Mutating a nanobody against a VbhA domain protein

The target was the antitoxin VbhA domain-containing protein from Rhizobium sp. NFR07.

Target sequence: MTQERRRAVFETILKKTEERGDKFEDDPGFRASVEEWITGTIEISDLWERYRALCRMRQSAKAVIRSKLK

Starting nanobody, numbered sequentially along the chain: EVQLLESGGGLVQPGGSLRLSCAASGRTSSIDVMAWFRQAPGKERELVSEIYSGGSTNYADSVKGRFTISRDNSKNTLYLQMNSLKPEDTAVYYCNAFRFGRRKSKNYWGQGTLVTVSS

A model of the two together, with the target as the first chain:
């Protein structure tokens, strides 16, 4: 898949997220990973694994972030 | 909420074909990505194929040219056409659906369907 096609996929996901009244993920590390995927540096499976890891960390950390964990 | 129900698994000889289905129900209009994963005994779950809401697809190198992912939006059903099956394709195949959202991100899994490729 070309960089143009990858960017179009990402922009479609952004648009749909905003249309349903939410915001796309704004974590700077993840946004950098999206650009790595667009440029072909990583594959989509790596991108989704990074996002799934972020989501898992947030579920675990909802109680823990209040406790000053980094 | 989204529910995923896989079907179409079974026993097939090497070189054979199967078509997996994943029926999605609930609030499916907000799904950004649907995918097939598989897990063989003693191995980690791996991505097989995925399809984005805009229709673009991607495949693991091990299945390129043999497997085809597709989606019927009128039936809210994801398919995986598996041709030229090999013993190495033996696994439980899972349907996955994902929605991005800072507040409402969701990751949904089906229960899995077993594919056995053996002579």
């Amino acid at each position: 898949m070309t960089q143009e096609r990858r960017r179009a996929v990402f922009e479609t996901i952004l648009k749909k997220t905003e249309e349903r009244g939410d915001k796309f993920e704004d974590d700077p590390g993840f946004r950098a990973s999206v650009e790595e995927w667009i440029t072909g540096t990583i594959e989509i499976s790596d991108l989704w694994e990074r996002y799934r890891a972020l989501c898992r960390m947030r579920q675990s950390a909802k109680a823990v972030i209040r406790s000053k964990l980094k | 909420e989204v529910q995923l129900l896989e079907s179409g698994g079974g026993l097939v000889q090497p070189g054979g074909s199967l078509r997996l289905s994943c029926a999605a129900s609930g609030r499916t209009s907000s799904i950004d990505v649907m995918a097939w994963f598989r897990q063989a005994p003693g191995k980690e779950r791996e991505l097989v194929s995925e399809i984005y809401s805009g229709g673009s697809t991607n495949y693991a190198d091990s299945v390129k040219g043999r497997f085809t992912i597709s989606r019927d939006n009128s039936k809210n059903t994801l398919y995986l056409q598996m041709n030229s099956l090999k013993p190495e394709d033996t696994a439980v195949y899972y349907c996955n659906a994902f929605r991005f959202g800072r507040r409402k991100s969701k990751n949904y899994w089906g229960q899995g369907t077993l594919v056995t490729v053996s002579s």

All structures and binding effects described here came from computer prediction, not from laboratory measurement.

The first candidate was S30D, in the binder's CDR1 loop. The predicted call: no real change in binding. The model could not place the nanobody reliably with either serine or the negatively charged aspartate, so the starting design remained the running best.

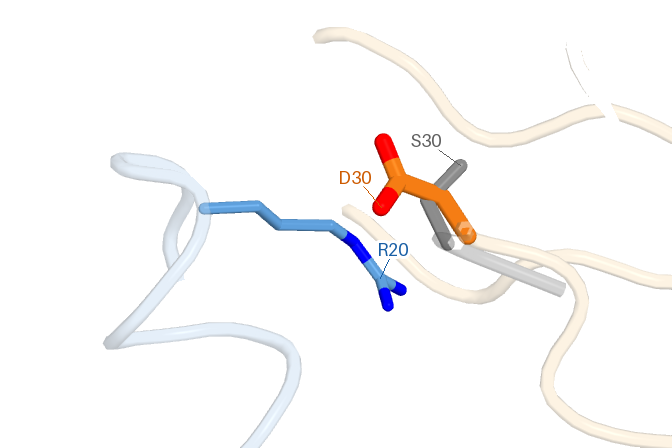
S30D near target R20, with the old side chain in gray, the new one in orange and target residues in blue. Throughout, dashed lines are the polar contacts of just the one model drawn; a bond that most other predictions lack is treated as absent in the text.

As I read the prediction, S53G in CDR2 was a non-event for binding. Removing the small polar side chain left the docking as uncertain as before, and serine stayed.

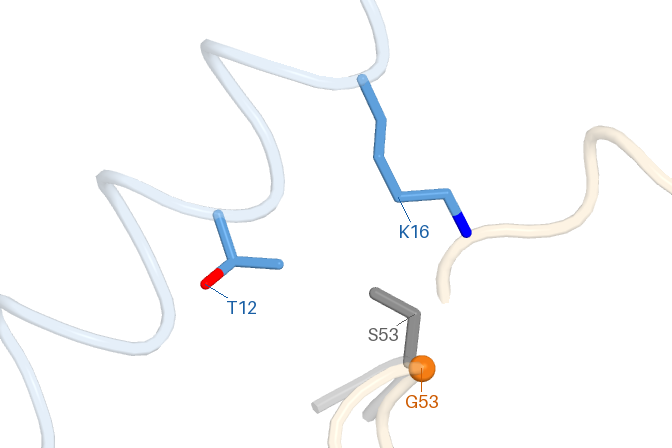
S53G with target T12 and K16.

S56G, also in CDR2, was expected to weaken binding. Glycine makes a backbone more flexible, but neither version had a dependable pose from which to explain the loss. The mutation was dropped.

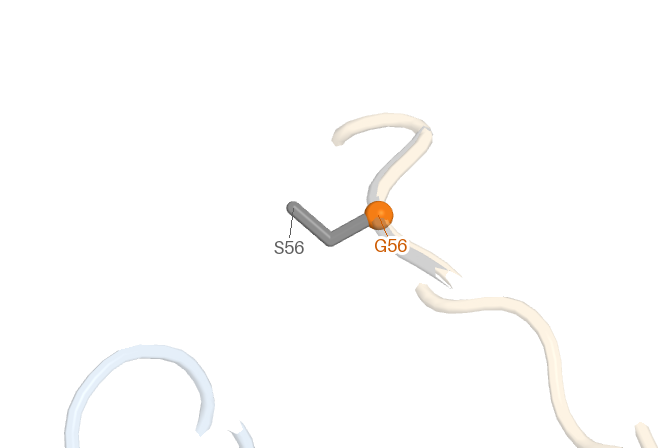
S56G, with the old binder laid onto the new pose and no target residue close enough to draw.

What was modeled next was R102D in CDR3, and it appeared to impair binding. This turned a positive side chain into a shorter, negative one. With the docking still unresolved, no particular contact could be blamed, and arginine stayed.

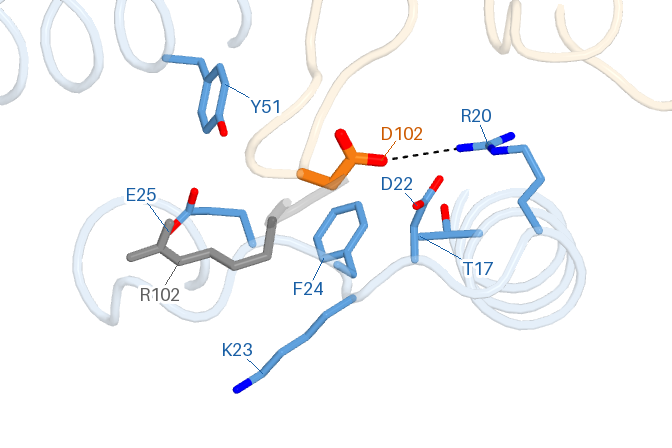
R102D amid target residues including D22, K23, F24 and E25.

Computationally, the binder carrying K106G in CDR3 bound favorably compared with the running best. The nanobody now took up a defined position, although G106 itself made no consistent contact with the target. Removing the long, charged lysine may have helped the loop settle. This became the running best.

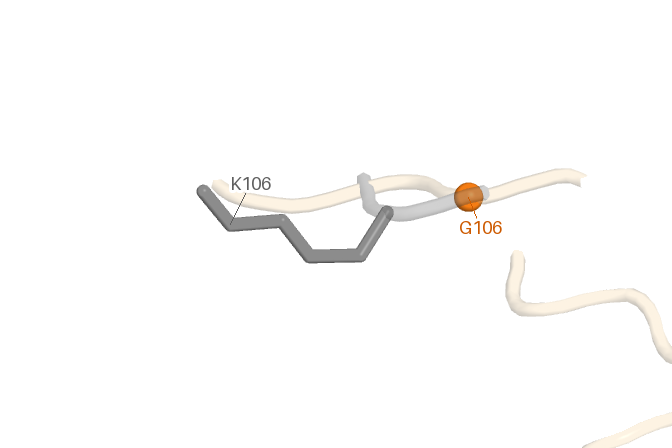
K106G, with no target residue close enough to draw.

The likely effect of S56D, according to the model, was that binding got stronger. Serine had only grazed target M1 and V9, whereas aspartate rested against V9 and formed a salt bridge with target R5. That charge pairing, which neither serine nor glycine could offer, plausibly explained the gain. S56D joined K106G in the running best.

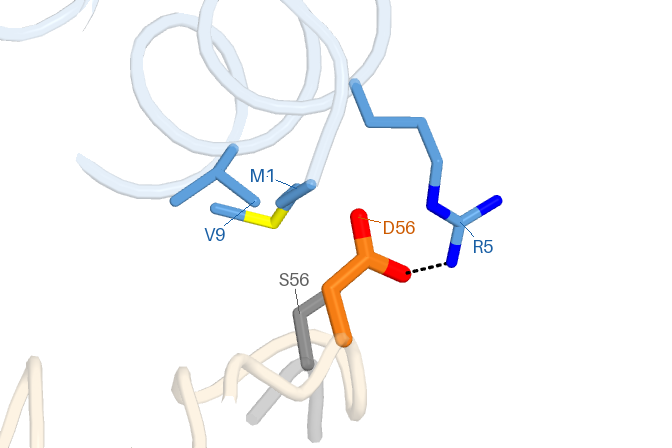
S56D with target M1, R5 and V9.

Next came R103H in CDR3. The predicted call: reduced binding. Histidine kept arginine's packing and backbone hydrogen bond with target D22 and even added a hydrogen bond to it. Elsewhere, binder R99 moved away from the like charge of target R20, but binder F100 lost its packing with target Y51, as did binder R102 with target E25. Those losses may have outweighed the local gain, and arginine was retained.

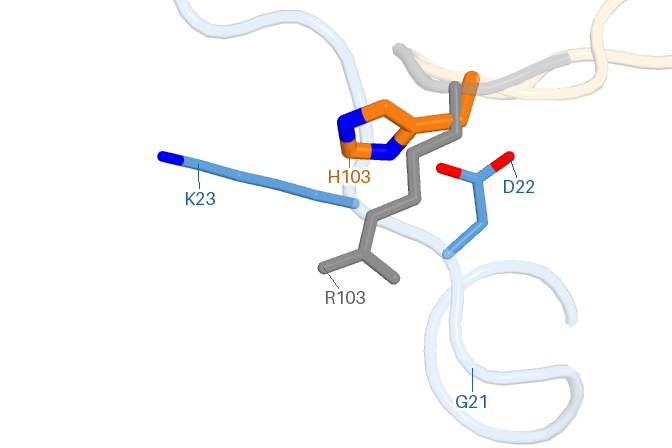
R103H with target G21, D22 and K23.

The way I saw the prediction, S53V made no real difference to binding. Serine lay against target K16, and the greasier valine reached target I13 as well. The added contact brought no evident benefit, so serine stayed at a position that had now tolerated both glycine and valine.

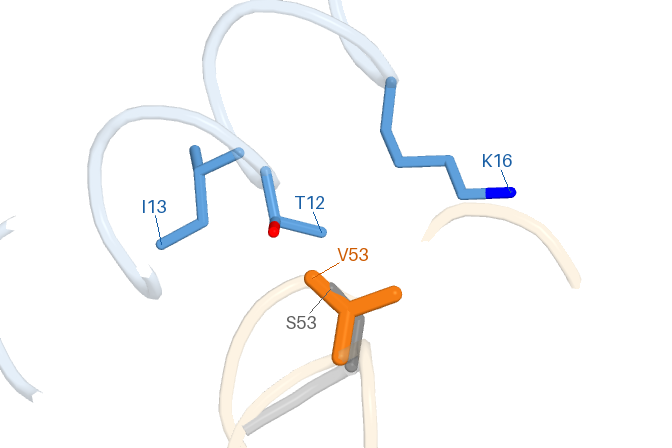
S53V with target T12, I13 and K16.

G106E was expected to weaken binding sharply. Glycine had just brushed target W48, and glutamate found no lasting partner. Since both positive lysine and negative glutamate fared worse than glycine, the position probably needed smallness or backbone freedom more than either charge. Glycine was kept.

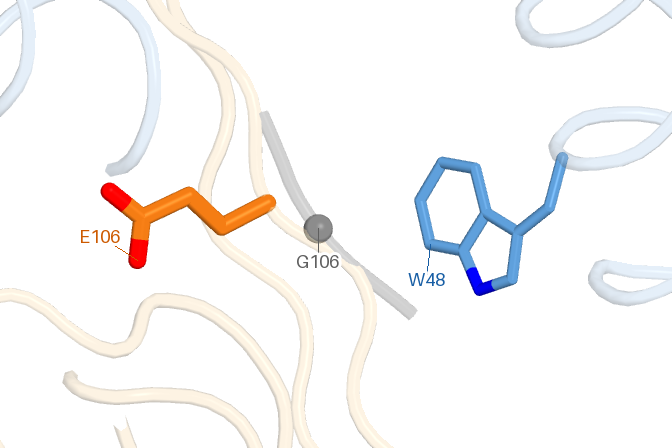
G106E with target W48.

What was modeled in this case was Y52I in CDR2, and it appeared to impair binding severely. Tyrosine had spread across target M1, V9 and W37, while isoleucine held V9 and W37 but traded M1 for I44. Binder N58 also lost its hydrogen bond to the backbone of target M1. New contacts, including a hydrogen bond from binder S53 to target K16, did not compensate. The broad aromatic ring seemed to fit this patch better than a short, branched chain, and it stayed.

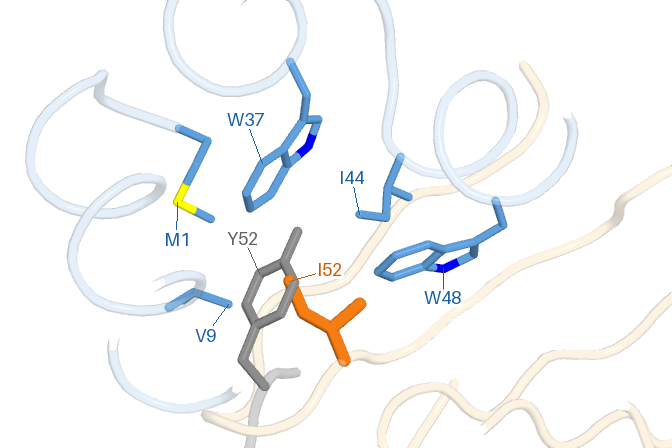
Y52I with target M1, V9, W37, I44 and W48.

Computationally, the binder carrying G54F in CDR2 bound very unfavorably compared with the running best. Where glycine had skimmed target T12, phenylalanine pressed against target V9 and I13, and the pose shifted. Binder Y52 gained target I44 and W48 but lost M1, while binder D32 and F37 came away from target I13 and S45, respectively. The bulky ring apparently made room for itself at the expense of the wider fit, and it was discarded.

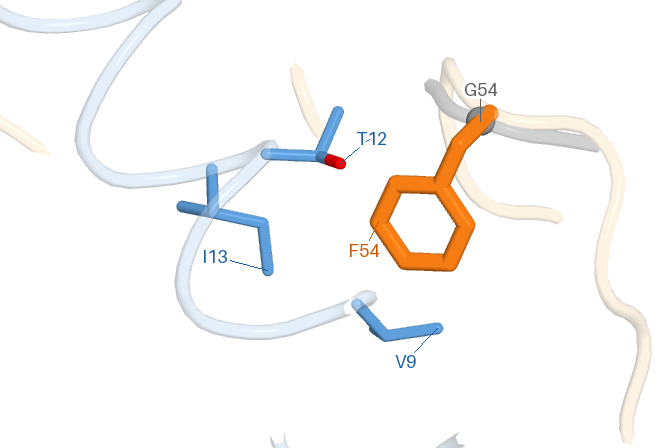
G54F with target V9, T12 and I13, the old binder laid onto the new pose.

The predicted effect of R102E was that binding got weaker. Arginine had formed salt bridges with target E25 and D26, despite lying near the positive target R58. Glutamate preserved the backbone hydrogen bonds to target D22 and K23, but lost the bridges and put a negative charge beside E25. Together with R102D, this suggested that the target's acidic loop preferred a positive partner. Arginine remained.

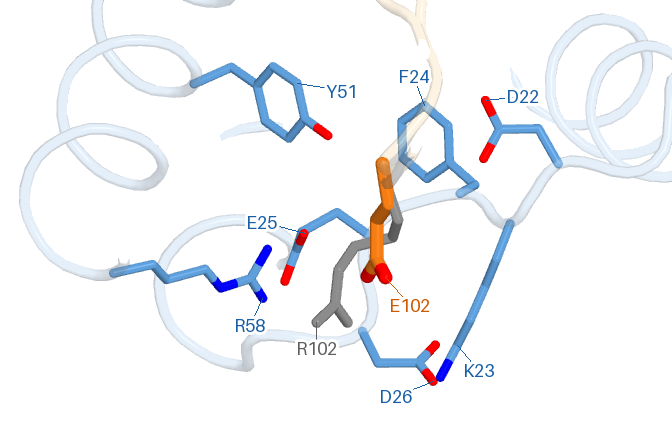
R102E with target residues including D22, K23, E25, D26 and R58.

Then came D56F. The predicted call: greatly reduced binding. Aspartate had supplied the salt bridge to target R5 and contact with V9, and with phenylalanine the model no longer settled on a pose. A large hydrophobic ring seemed a poor substitute for a small acid beside that arginine, so D56 stayed.

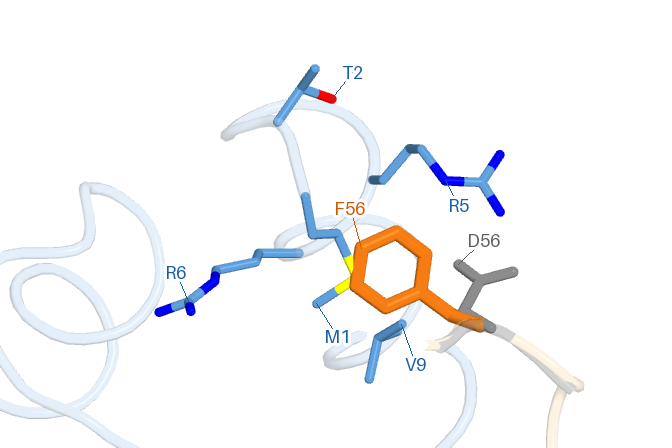
D56F laid onto the earlier design's pose, with target M1, T2, R5, R6 and V9.

As I read the model, I31F in CDR1 was a gain for binding. Neither residue touched the target consistently, so the benefit was presumably indirect. Binder Y52 picked up target I44, binder F100 picked up target L47, and binder R99 drew away from the repelling target R20. Against that, binder F37 lost target S45 and binder N58 lost its hydrogen bond to target M1. Better seating of the neighboring aromatic residues may have tipped the balance. I31F was added to the running best.

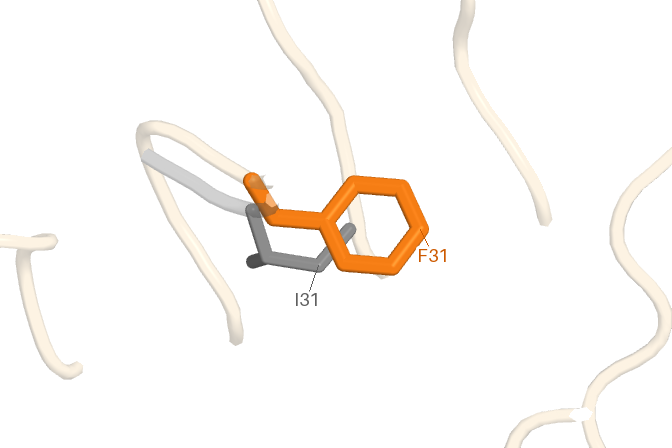
I31F, with no target residue near enough to show.

D32E in CDR1 was expected to weaken binding drastically. Aspartate had leaned on target I13 and formed a salt bridge with target R20, whereas the glutamate version could not be docked with confidence. The charge was unchanged and the side chain only one carbon longer, which pointed to a tight geometric requirement. Aspartate was kept.

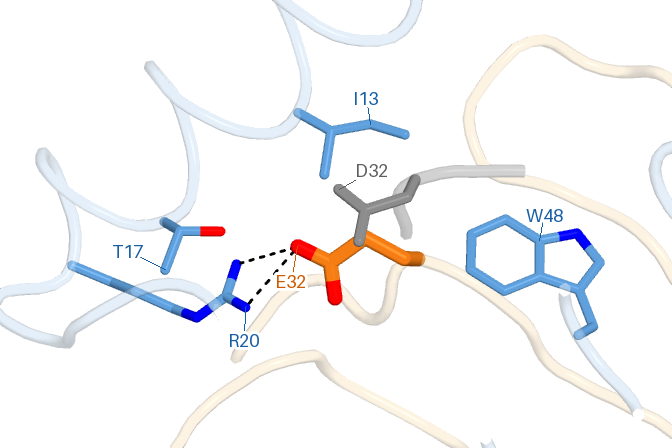
D32E with target I13, T17, R20 and W48.

The next mutation modeled was S105F in CDR3, and it appeared to impair binding badly. Phenylalanine kept serine's contact with target Y51 and added C55. However, binder F100 exchanged target L47 for I13, and binder R99 again approached target R20. The extra bulk may have disturbed the loop, though these contacts did not clearly account for so large a loss. Serine stayed.

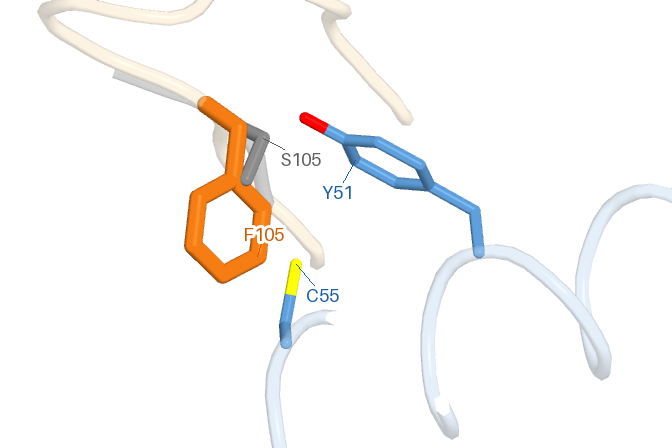
S105F with target Y51 and C55.

Computationally, the binder carrying D32P bound far less favorably than the running best. Aspartate's grip on target I13 and R20 gave way to an uncertain pose. Proline cannot form a salt bridge and also restricts the backbone. Taken with D32E, this suggested that both the charge and the shape of aspartate mattered, and it was retained.

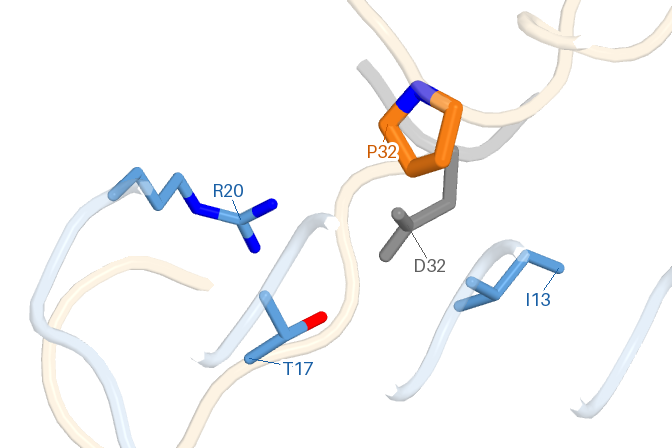
D32P with target I13, T17 and R20.

The likely effect of N107G in CDR3, as modeled, was that binding got stronger. Asparagine had sat against target W48, which glycine only grazed, and binder R99 came back near the like-charged target R20. These contacts did not explain the gain, although added flexibility at the base of the loop might have. This candidate became the running best.

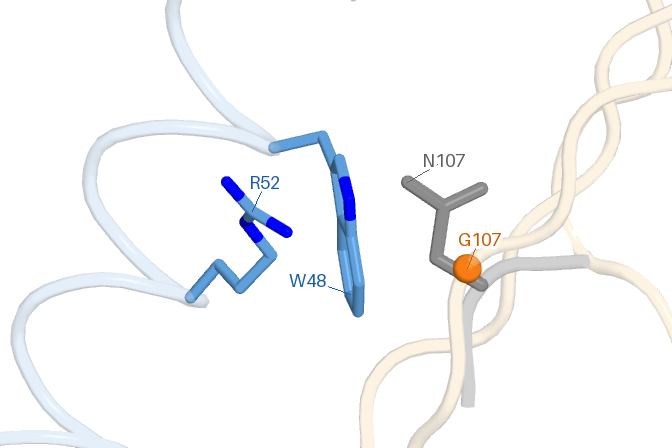
N107G with target W48 and R52.

Another CDR3 candidate was F100L. The predicted call: much weaker binding. Phenylalanine had nestled among target F24, F30, L47, W48 and Y51, with a hydrogen bond from its backbone to target R20. Leucine kept only F30 and L47 and lost that bond. Being hydrophobic was apparently not enough in a pocket lined with aromatic rings, and phenylalanine stayed.

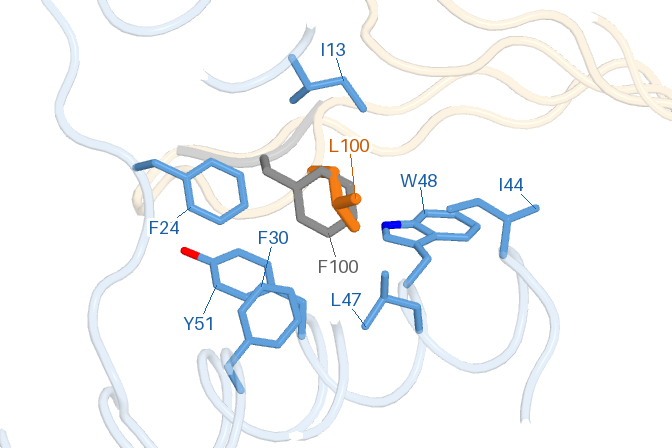
F100L with target residues including F24, F30, L47, W48 and Y51.

The best design overall carried I31F, S56D, K106G and N107G. It had a confidently modeled interface and was predicted to bind far better than the starting nanobody.

Final sequence: EVQLLESGGGLVQPGGSLRLSCAASGRTSSFDVMAWFRQAPGKERELVSEIYSGGDTNYADSVKGRFTISRDNSKNTLYLQMNSLKPEDTAVYYCNAFRFGRRKSGGYWGQGTLVTVSS

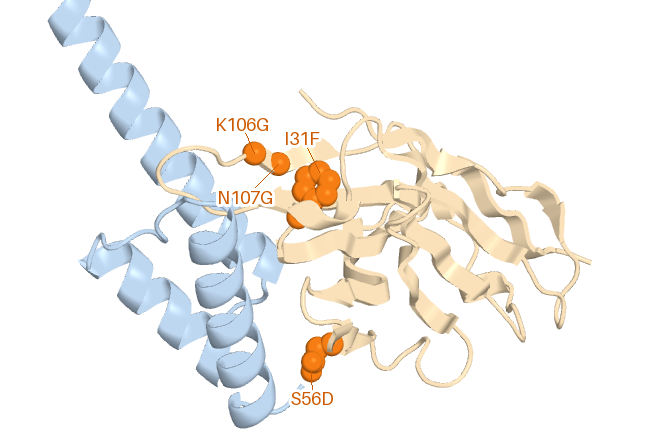
The final complex, with the target in pale blue, the binder in pale orange and the side chains that differ from the start as orange spheres.

Against this target, the predictions favored aromatic anchors supported by well-placed charges. Binder position 100 did best with phenylalanine in the pocket of target F24, F30, L47, W48 and Y51, and position 52 with tyrosine across target M1, V9, W37 and I44. Around them, the model preferred short acids at 32 and 56, facing target R20 and R5, and arginine at 102, facing target E25 and D26. The backbone of binder residues 102 to 104 added hydrogen bonds to target D22.

The predictions also favored glycine at binder positions 106 and 107 and phenylalanine at 31, although these made little or no direct contact, while position 53 tolerated the small residues tried. They argued against bulky rings at 54, 56 and 105, aliphatic replacements for the anchors, an acid at 102, histidine at 103, a long charged side chain at 106, and either a longer acid or proline at 32.